# A minibinder against a bacterial RES domain-containing protein

The surface this binder covers on a bacterial RES domain-containing protein has a polar strand and loop near the N terminus, a hydrophobic patch beside them, and a rim of charged side chains. The binder, 64 residues long, lays its second helix across this surface, with its first and third helices at the edges.

Target sequence: MRIWRISNYADLRGSGGIRAGGRWHSRGSPIVYCAENPGTALLEVLVHLEIDDPEDVPDSYQLLSIDLPDAVTRQELDRALLPDDWRGRSELTRSLGDTWLKNMSSAVLFVPSAIVPYTVNALINPLHSDSTRLRILAVDRYPFDERLFKGYGGTKP

Starting binder: QRRKMTEEEVLEEAKEEVRERHPRLADEEALTEDQSISFWILVEFAEGRIAREQGMTLNELFNQ

Computed backbone of the complex, before any changes:
Amino acid sequence: MRIWRISNYADLRGSGGIRAGGRWHSRGSPIVYCAENPGTALLEVLVHLEIDDPEDVPDSYQLLSIDLPDAVTRQELDRALLPDDWRGRSELTRSLGDTWLKNMSSAVLFVPSAIVPYTVNALINPLHSDSTRLRILAVDRYPFDERLFKGYGGTKP
Amino acid sequence: QRRKMTEEEVLEEAKEEVRERHPRLADEEALTEDQSISFWILVEFAEGRIAREQGMTLNELFNQ
């Protein structure tokens, strides 16, 4: 199975998770956020780009293609743990992810995307022993399509 | 003969650039969860650009 990440760091150490918390983890834990496809990976980045001026648009991104072999332990988050308003409850989703990281019950956890319906993201716990079997298969740099940013700075009510 | 920037120097330059370009993200202690995610994504993009200006990837610059 392949999972996908946009990052300028071509490794799976998850050092960014130590520097910053996210939707599914508290600051201080190594973790890697991946998407099930390149389109979801791109959308997950785009929703966080706060572009006020077209000149601030980044010109390119680095895409990682990551192999997830069948032997690597994985779990799916139990959707019964998520109330309907879960997208607005970062304390809840952080707690669920922190518990998974602490328990080391799997190397990968599939969680719903907050951005893309019917879509999962894959969280990697770099500290799990199975994570050494995950491999980056490709590291490619792509330009952003300028049409993604046409609406920035020009829209007024 | 530009000397190689350290990881800390690249990170601090990237943070300063993001704070200048995105004043709403300038006070790290006051960020919401979504703003914190945005801040660190933007910092990583700036780090990547700084490394590319030196003809390197981040991993090459830091011997990773």

All structures and outcomes here reflect how a computational model sees the interface, and none comes from an experiment. Each mutant is made from, and compared with, the current lead, which is initially the starting binder. Mutated residues always belong to the binder, and target residues are identified as such.

## The central helix and its flanks

The first mutant combines Glu33 to Tyr, Asp34 to Gly and Phe45 to Gly, and it is a poorer predicted binder. Phe45 normally rests against target Val45, Leu49, Pro58, Tyr61 and Phe144, a patch that glycine has no side chain to fill. Tyr33 gives up a salt bridge to target Arg94 to lie against Gly22 and His48 of the target, and the binder shifts position. The glycines may also loosen the helix.

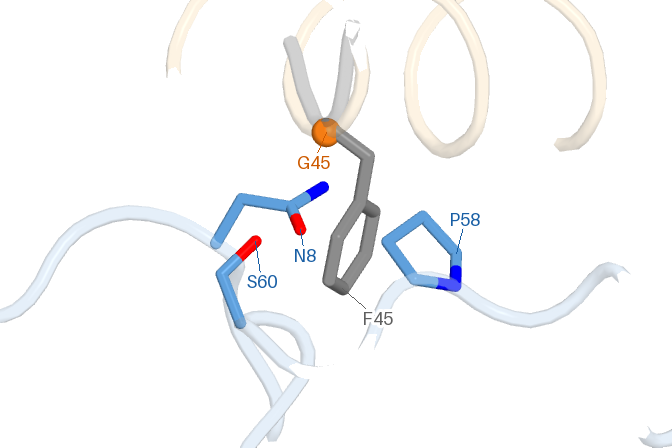
Phe45 to Gly near target Asn8, Pro58 and Ser60, with the old binder overlaid on the new pose (old side chain gray, new orange, target residues blue). In every panel, a dashed line is a polar contact in that particular model; the text counts only contacts that most of the models share.

With Glu47 to Met, Arg52 to Glu and Leu58 to Tyr, predicted affinity decreases. Met47 cannot keep the hydrogen bond to target Tyr9, and Tyr58 trades that ring for target Arg141. At position 52, a salt bridge with target Asp59 becomes a probably repulsive pairing of negative charges.

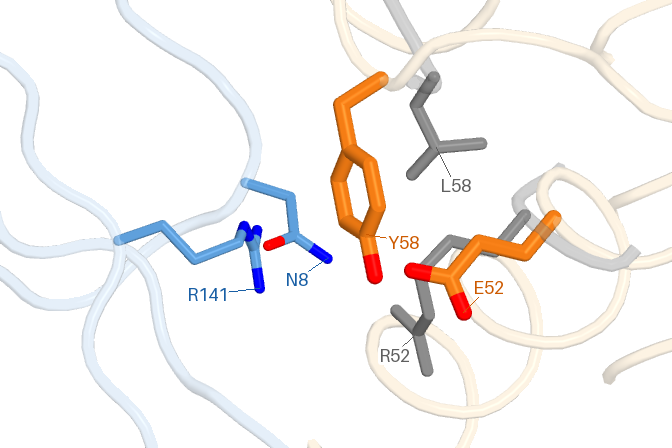
Leu58 to Tyr and Arg52 to Glu near target Asn8 and Arg141, with the old binder overlaid on the new pose.

Leu11 to Gln, Trp40 to Arg and Phe45 to Gln together rank far lower. The model cannot place this mutant reliably, so only the old contacts offer clues. Trp40 lies against target Arg19 and Ala20 in the lead, and replacing both it and Phe45 with polar residues plausibly removes much of the nonpolar contact.

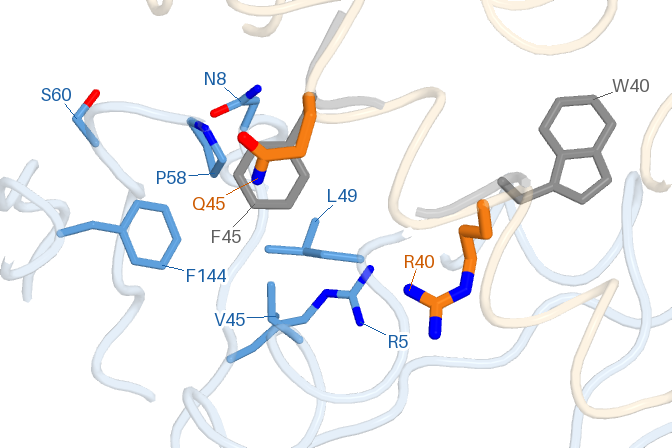
Phe45 to Gln and Trp40 to Arg, with target Arg5, Asn8, Val45, Leu49, Pro58, Ser60 and Phe144.

The calculation disfavors the combination of Arg24 to Glu, Gln35 to Lys and Asn59 to Glu. Lys35 gains a salt bridge to target Glu50, but position 24, formerly paired with target Glu50 and Asp52, now brings a like charge to that acidic loop. Glu59 abandons the hydrogen bonds that asparagine makes to target Asp11 and the Ala10 backbone.

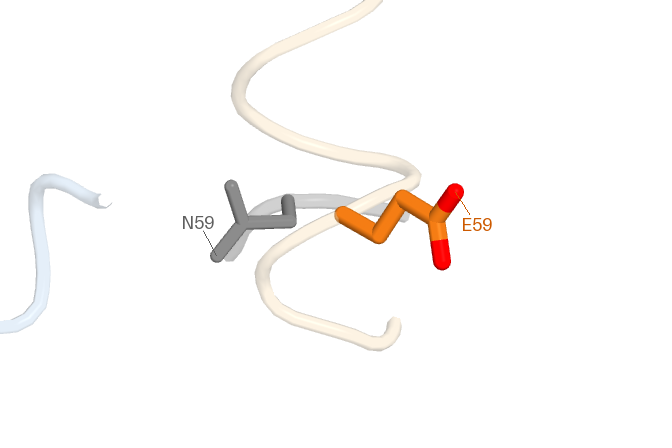
Asn59 to Glu, with the old binder overlaid on the new pose and no target residue near enough to draw.

A mutant carrying Glu44 to Arg and Glu47 to Asp is much less likely to bind, by the model. No dependable pose emerges. In the lead, Glu44 hydrogen bonds to target Ser7 and the Asn8 backbone, and Glu47 to target Tyr9. A long, positive arginine probably fits this site badly, while Asp47 may fall short of the tyrosine.

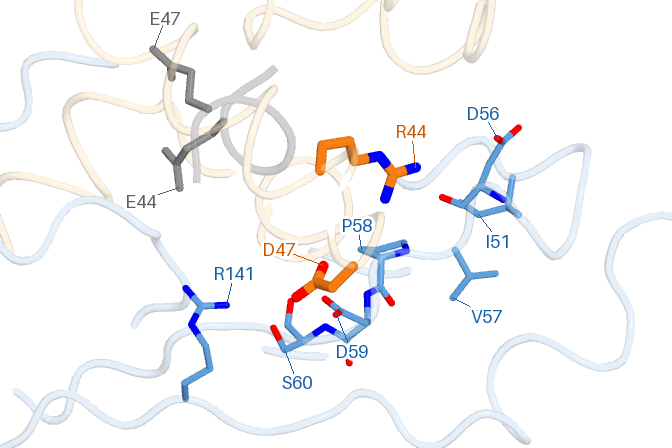
Glu44 to Arg and Glu47 to Asp, overlaid on the earlier pose, with target Ile51, Asp56, Val57, Pro58, Asp59, Ser60 and Arg141.

## Around target Tyr9 and the His48 region

Glu7 to Tyr, His22 to Phe and Ile41 to Lys give a better predicted binder, which becomes the current lead. Glu7 has no lasting target contact, whereas Tyr7 both leans on target Tyr9 and hydrogen bonds to it. Phe22 exchanges a hydrogen bond to the target Glu50 backbone for packing against target Asp56, and Lys41 largely withdraws from target His48. The added tyrosine contact is an attractive explanation, though no mutation is tested alone.

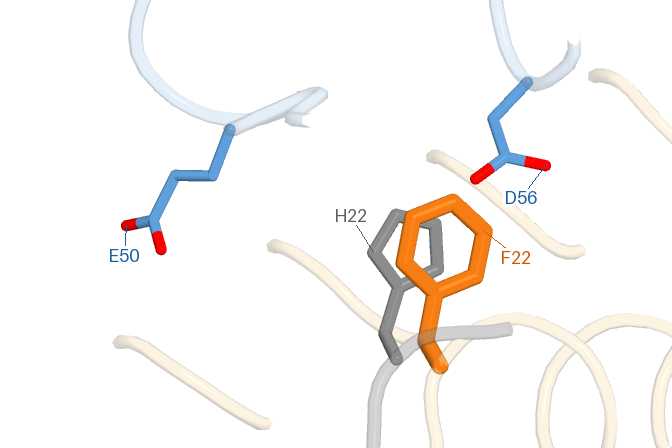
His22 to Phe, with target Glu50 and Asp56.

The mutant with Arg24 to His, Arg52 to Lys and Phe62 to Tyr ranks lower. Tyr62 reaches target Tyr9 and Ser15, but His24 keeps only a hydrogen bond in place of the salt bridge to target Glu50. Lys52 lets go of target Asp59 and Arg141, suggesting that positive charge is insufficient there without arginine's reach and flat end group.

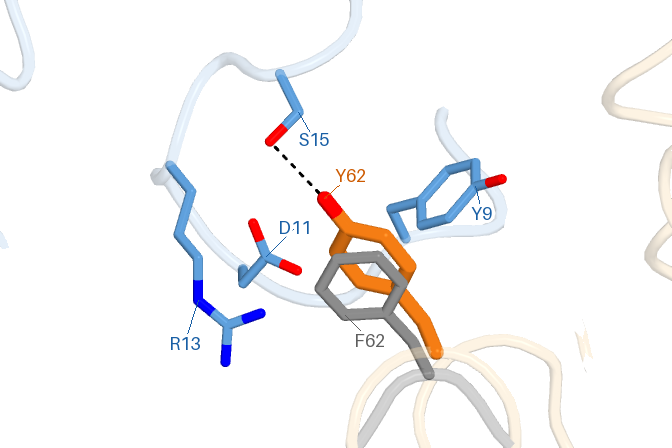
Phe62 to Tyr, with target Tyr9, Asp11, Arg13 and Ser15.

Predicted affinity also decreases with Ser38 to His, Leu58 to Asn and Phe62 to Ile. The bulkier His38 hydrogen bonds to the backbone of target Leu49 instead of His48. Asn58 and Ile62 both touch target Tyr9, yet binder Tyr7 loses hold of it, and binder Arg24 loses its salt bridge. These indirect losses may outweigh the local gains.

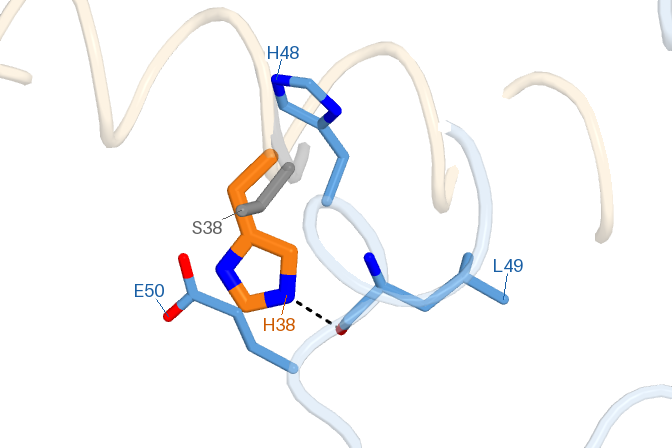
Ser38 to His, with target His48, Leu49 and Glu50.

Ile37 to Ala, Gln54 to Met and Leu61 to Val are favored by the calculation, and all are carried into the new lead. Ala37 only grazes target His48, where isoleucine makes firmer contact, and positions 54 and 61 have no steady target partner before or after. Binder Lys41 gains a hydrogen bond to the target Ile6 backbone. A smaller residue at 37 may let the helix settle differently, but the contacts do not clearly explain the gain.

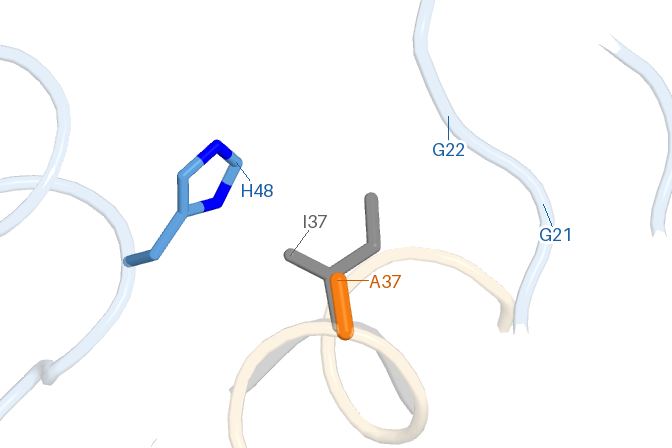
Ile37 to Ala, with target Gly21, Gly22 and His48.

## The hydrophobic patch and the third helix

Leu42 to Phe with Asn63 to Gln makes a poorer predicted binder. Phe42 extends the contact with target Leu49 to Ile51, while the longer Gln63 loses the hydrogen bond to target Arg13. Either the ring fits less well than it appears to, or its extra contact fails to repay the lost bond.

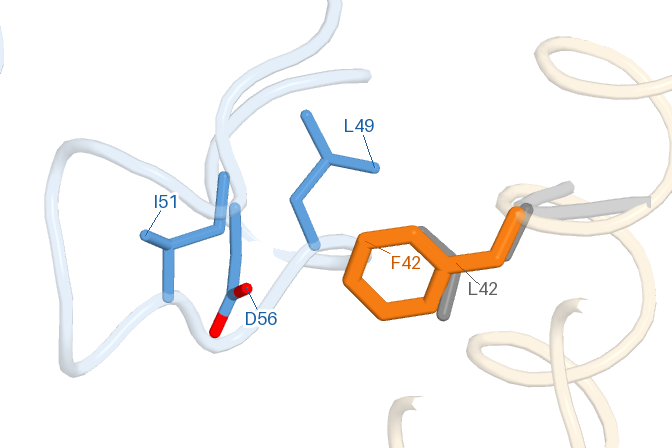
Leu42 to Phe, with target Leu49, Ile51 and Asp56.

When Arg24 to Tyr, Phe45 to Tyr and Asn63 to Phe are combined, predicted affinity decreases sharply. Tyr24 forfeits the bonds to target Glu50 and Asp52, and Phe63 touches target Arg13 without hydrogen bonding. Tyr45 stays on the hydrophobic patch but loses target Tyr61, perhaps because its hydroxyl is hard to accommodate.

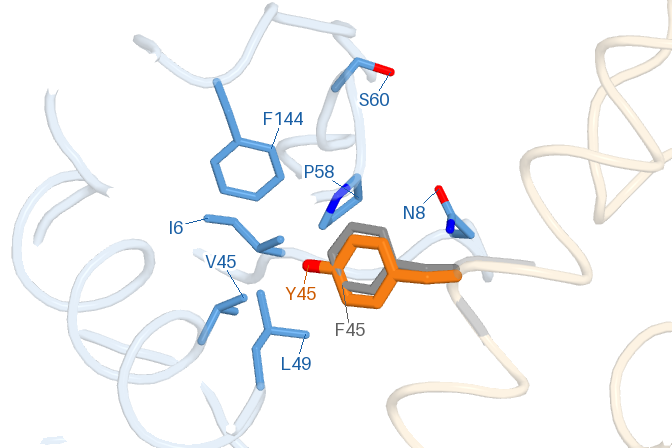
Phe45 to Tyr, with target Ile6, Asn8, Val45, Leu49, Pro58, Ser60 and Phe144.

Glu44 to Asp together with Asn63 to Asp is more likely to bind, by the model, and this mutant takes over as the current lead. The shorter Asp44 preserves the contacts with target Ser7, Asn8 and Tyr9 and adds a hydrogen bond to Asn8. Asp63 has nearly the shape of asparagine, but its charge turns the hydrogen bond with target Arg13 into a salt bridge. Either change, or both, could account for the gain.

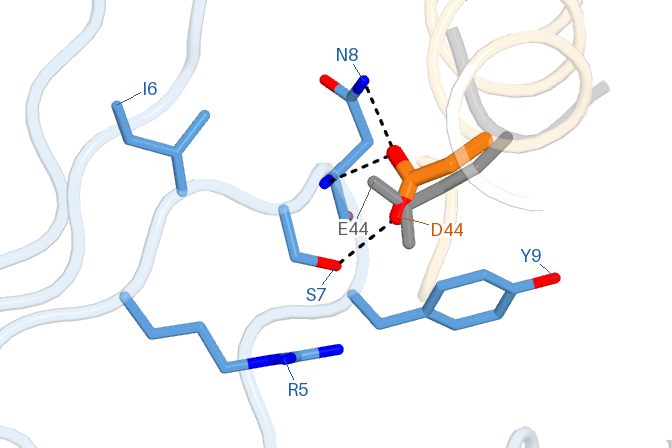
Glu44 to Asp, with target Arg5, Ile6, Ser7, Asn8 and Tyr9.

The pair Tyr7 to Phe and Asn59 to Glu ranks lower. Phe7 still rests on target Tyr9 but has no hydroxyl for bonding to it or to target Arg19. Glu59 again loses the bonds to target Ala10 and Asp11, probably because it cannot donate hydrogen bonds and shares the charge of Asp11. The salt bridge from binder Asp63 also disappears.

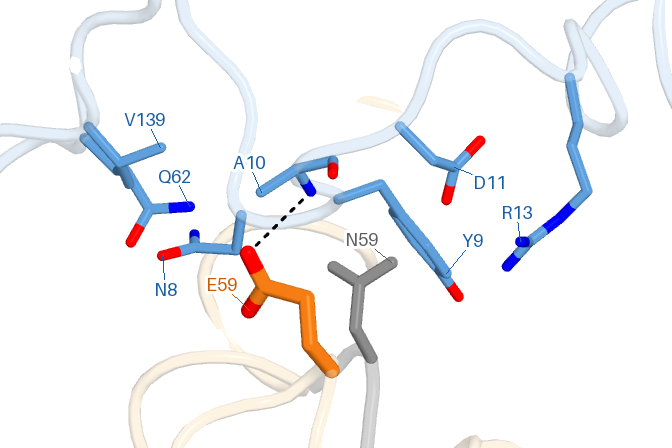
Asn59 to Glu, with target Asn8, Tyr9, Ala10, Asp11, Arg13, Gln62 and Val139.

Arg24 to Leu and Phe45 to Met yield a much poorer predicted binder. Leu24 cannot bond to target Glu50, and Met45 retains only Leu49 and Pro58 of the target's patch. The binder moves and forms new salt bridges elsewhere, apparently to little avail. A flexible hydrophobic chain seems an inadequate substitute for the ring.

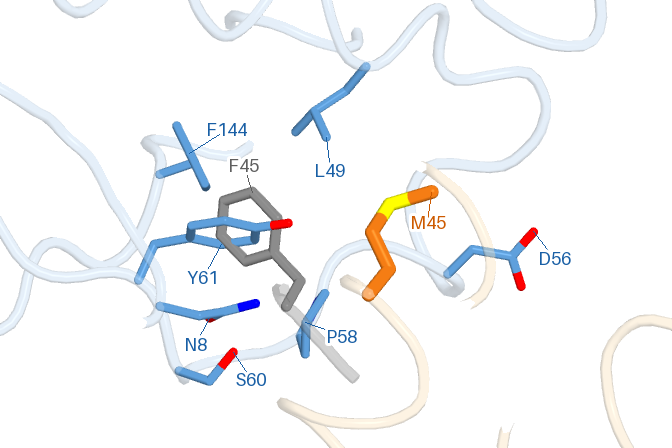
Phe45 to Met, with target Asn8, Leu49, Asp56, Pro58, Ser60, Tyr61 and Phe144.

## The acidic rim and the target's N-terminal loop

The calculation strongly disfavors Arg21 to Tyr, Asp44 to Tyr and Phe62 to Leu in combination. The mutant has no trustworthy pose. In the lead, Arg21 forms a salt bridge with target Asp56, Phe62 lies on target Tyr9 and Arg13, and Asp44 bonds to target Ser7 and Asn8. Tyrosine, like arginine earlier, may be too large for position 44.

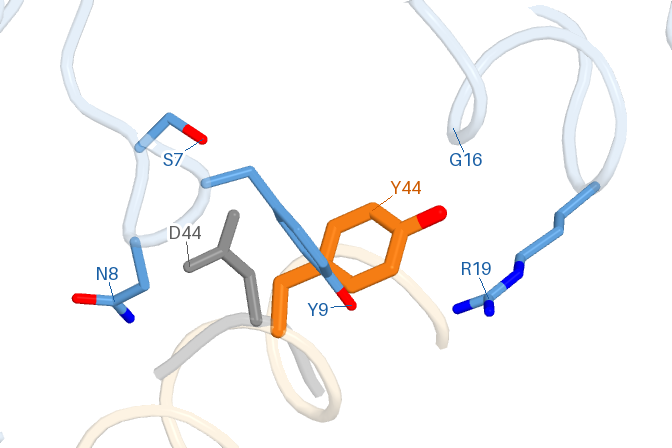
Asp44 to Tyr, with target Ser7, Asn8, Tyr9, Gly16 and Arg19.

With Phe22 to Lys, Asp34 to Tyr and Trp40 to Lys, the design ranks far lower. Lys22 leaves target Asp56 to bond with target Glu50 and Asp52, and Tyr34 gains contacts with target Val47 and His48. Lys40, however, scarcely reaches the surface that tryptophan covers at target Arg19 and Ala20. The new contacts may not compensate for losing that broad ring.

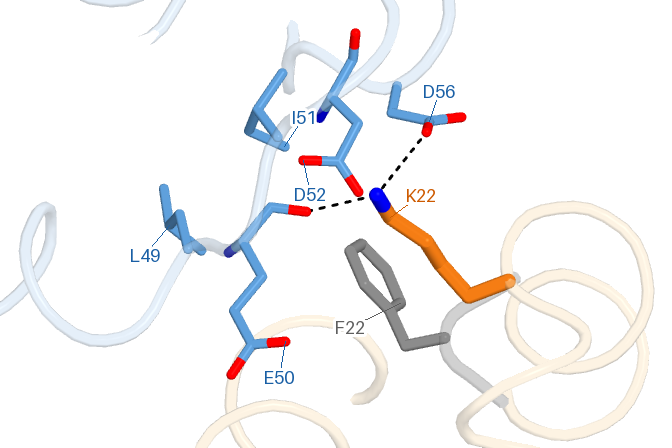
Phe22 to Lys, with target Leu49, Glu50, Ile51, Asp52 and Asp56.

Glu47 to Met and Leu58 to Tyr, now with Arg52 intact, cause a large decrease in predicted affinity. Tyr58 touches target Asn8 and Tyr9 as leucine does, but both Met47 and binder Tyr7 lose contact with Tyr9. The earlier setback with this pair therefore need not have come from the charge reversal at 52 alone.

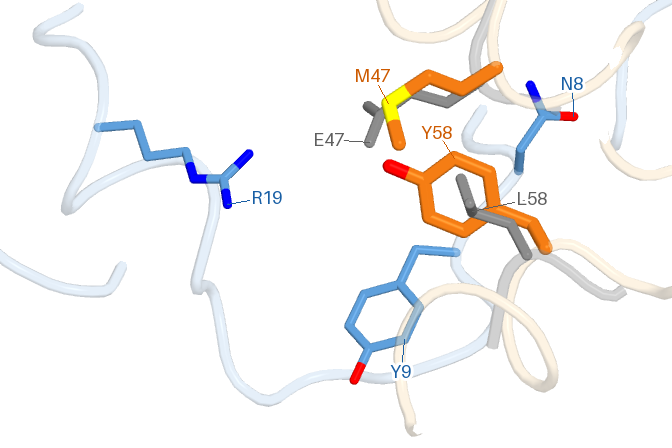
Leu58 to Tyr and Glu47 to Met, with target Asn8, Tyr9 and Arg19.

A mutant with Glu47 to Lys and Phe62 to Leu is far less likely to bind, by the model. Lys47 still hydrogen bonds to target Tyr9 but no longer packs against it, and binder Tyr7 loses its packing there too. Leu62 keeps target Tyr9 and loses target Arg13. A hydrogen bond alone seems insufficient at 47, and a positive charge near target Arg19 may add to the cost.

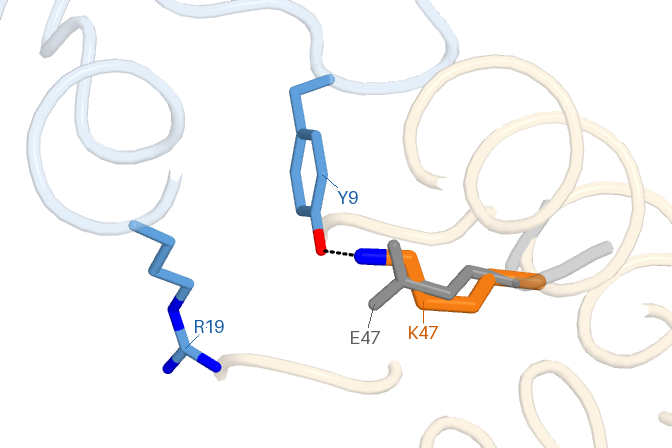
Glu47 to Lys, with target Tyr9 and Arg19.

## What the target asks of a binder

The best design is the lead that acquires Asp44 and Asp63. It also carries Tyr7, Phe22, Ala37, Lys41, Met54 and Val61, ranks far above the starting binder, and has a confidently predicted interface.

Final binder: QRRKMTYEEVLEEAKEEVRERFPRLADEEALTEDQSASFWKLVDFAEGRIAREMGMTLNEVFDQ

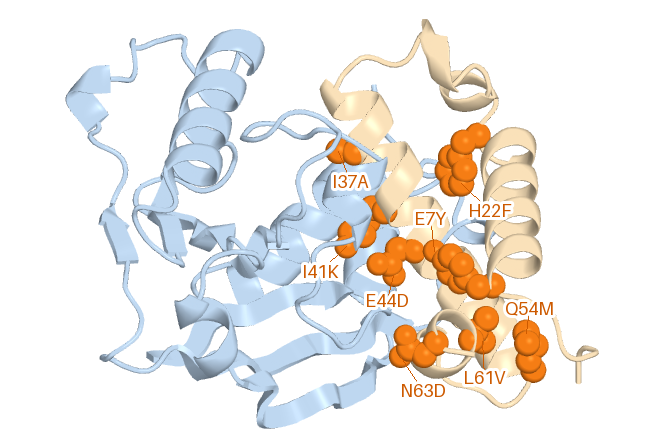
The final complex, with the target pale blue, the binder pale orange, and side chains that differ from the start as orange spheres.

Because mutations come in groups, the preferences at individual positions are inferences. At the center, the predictions favor Phe45 on the target's hydrophobic patch, Trp40 over target Arg19 and Ala20, and an acidic residue at 44, with aspartate in the best design, against target Ser7 and Asn8. They also favor surrounding target Tyr9 with binder Tyr7, Glu47, Leu58 and Phe62, while the amide of Asn59 bonds to the adjoining loop.

At the rim, the preferred charges complement the target: binder Arg21, Arg24 and Arg52 face target Asp56, Glu50 and Asp59, and binder Glu33 and Asp63 face target Arg94 and Arg13. Small residues at 37 and 38 suit the approach to target His48.

The predictions argue against replacing the rings at 40 and 45, even with tyrosine at 45, and against bulk at 44, glutamate at 59, or removing the rim arginines. New contacts offer little when they come with a looser grip on the hydrophobic patch or on target Tyr9.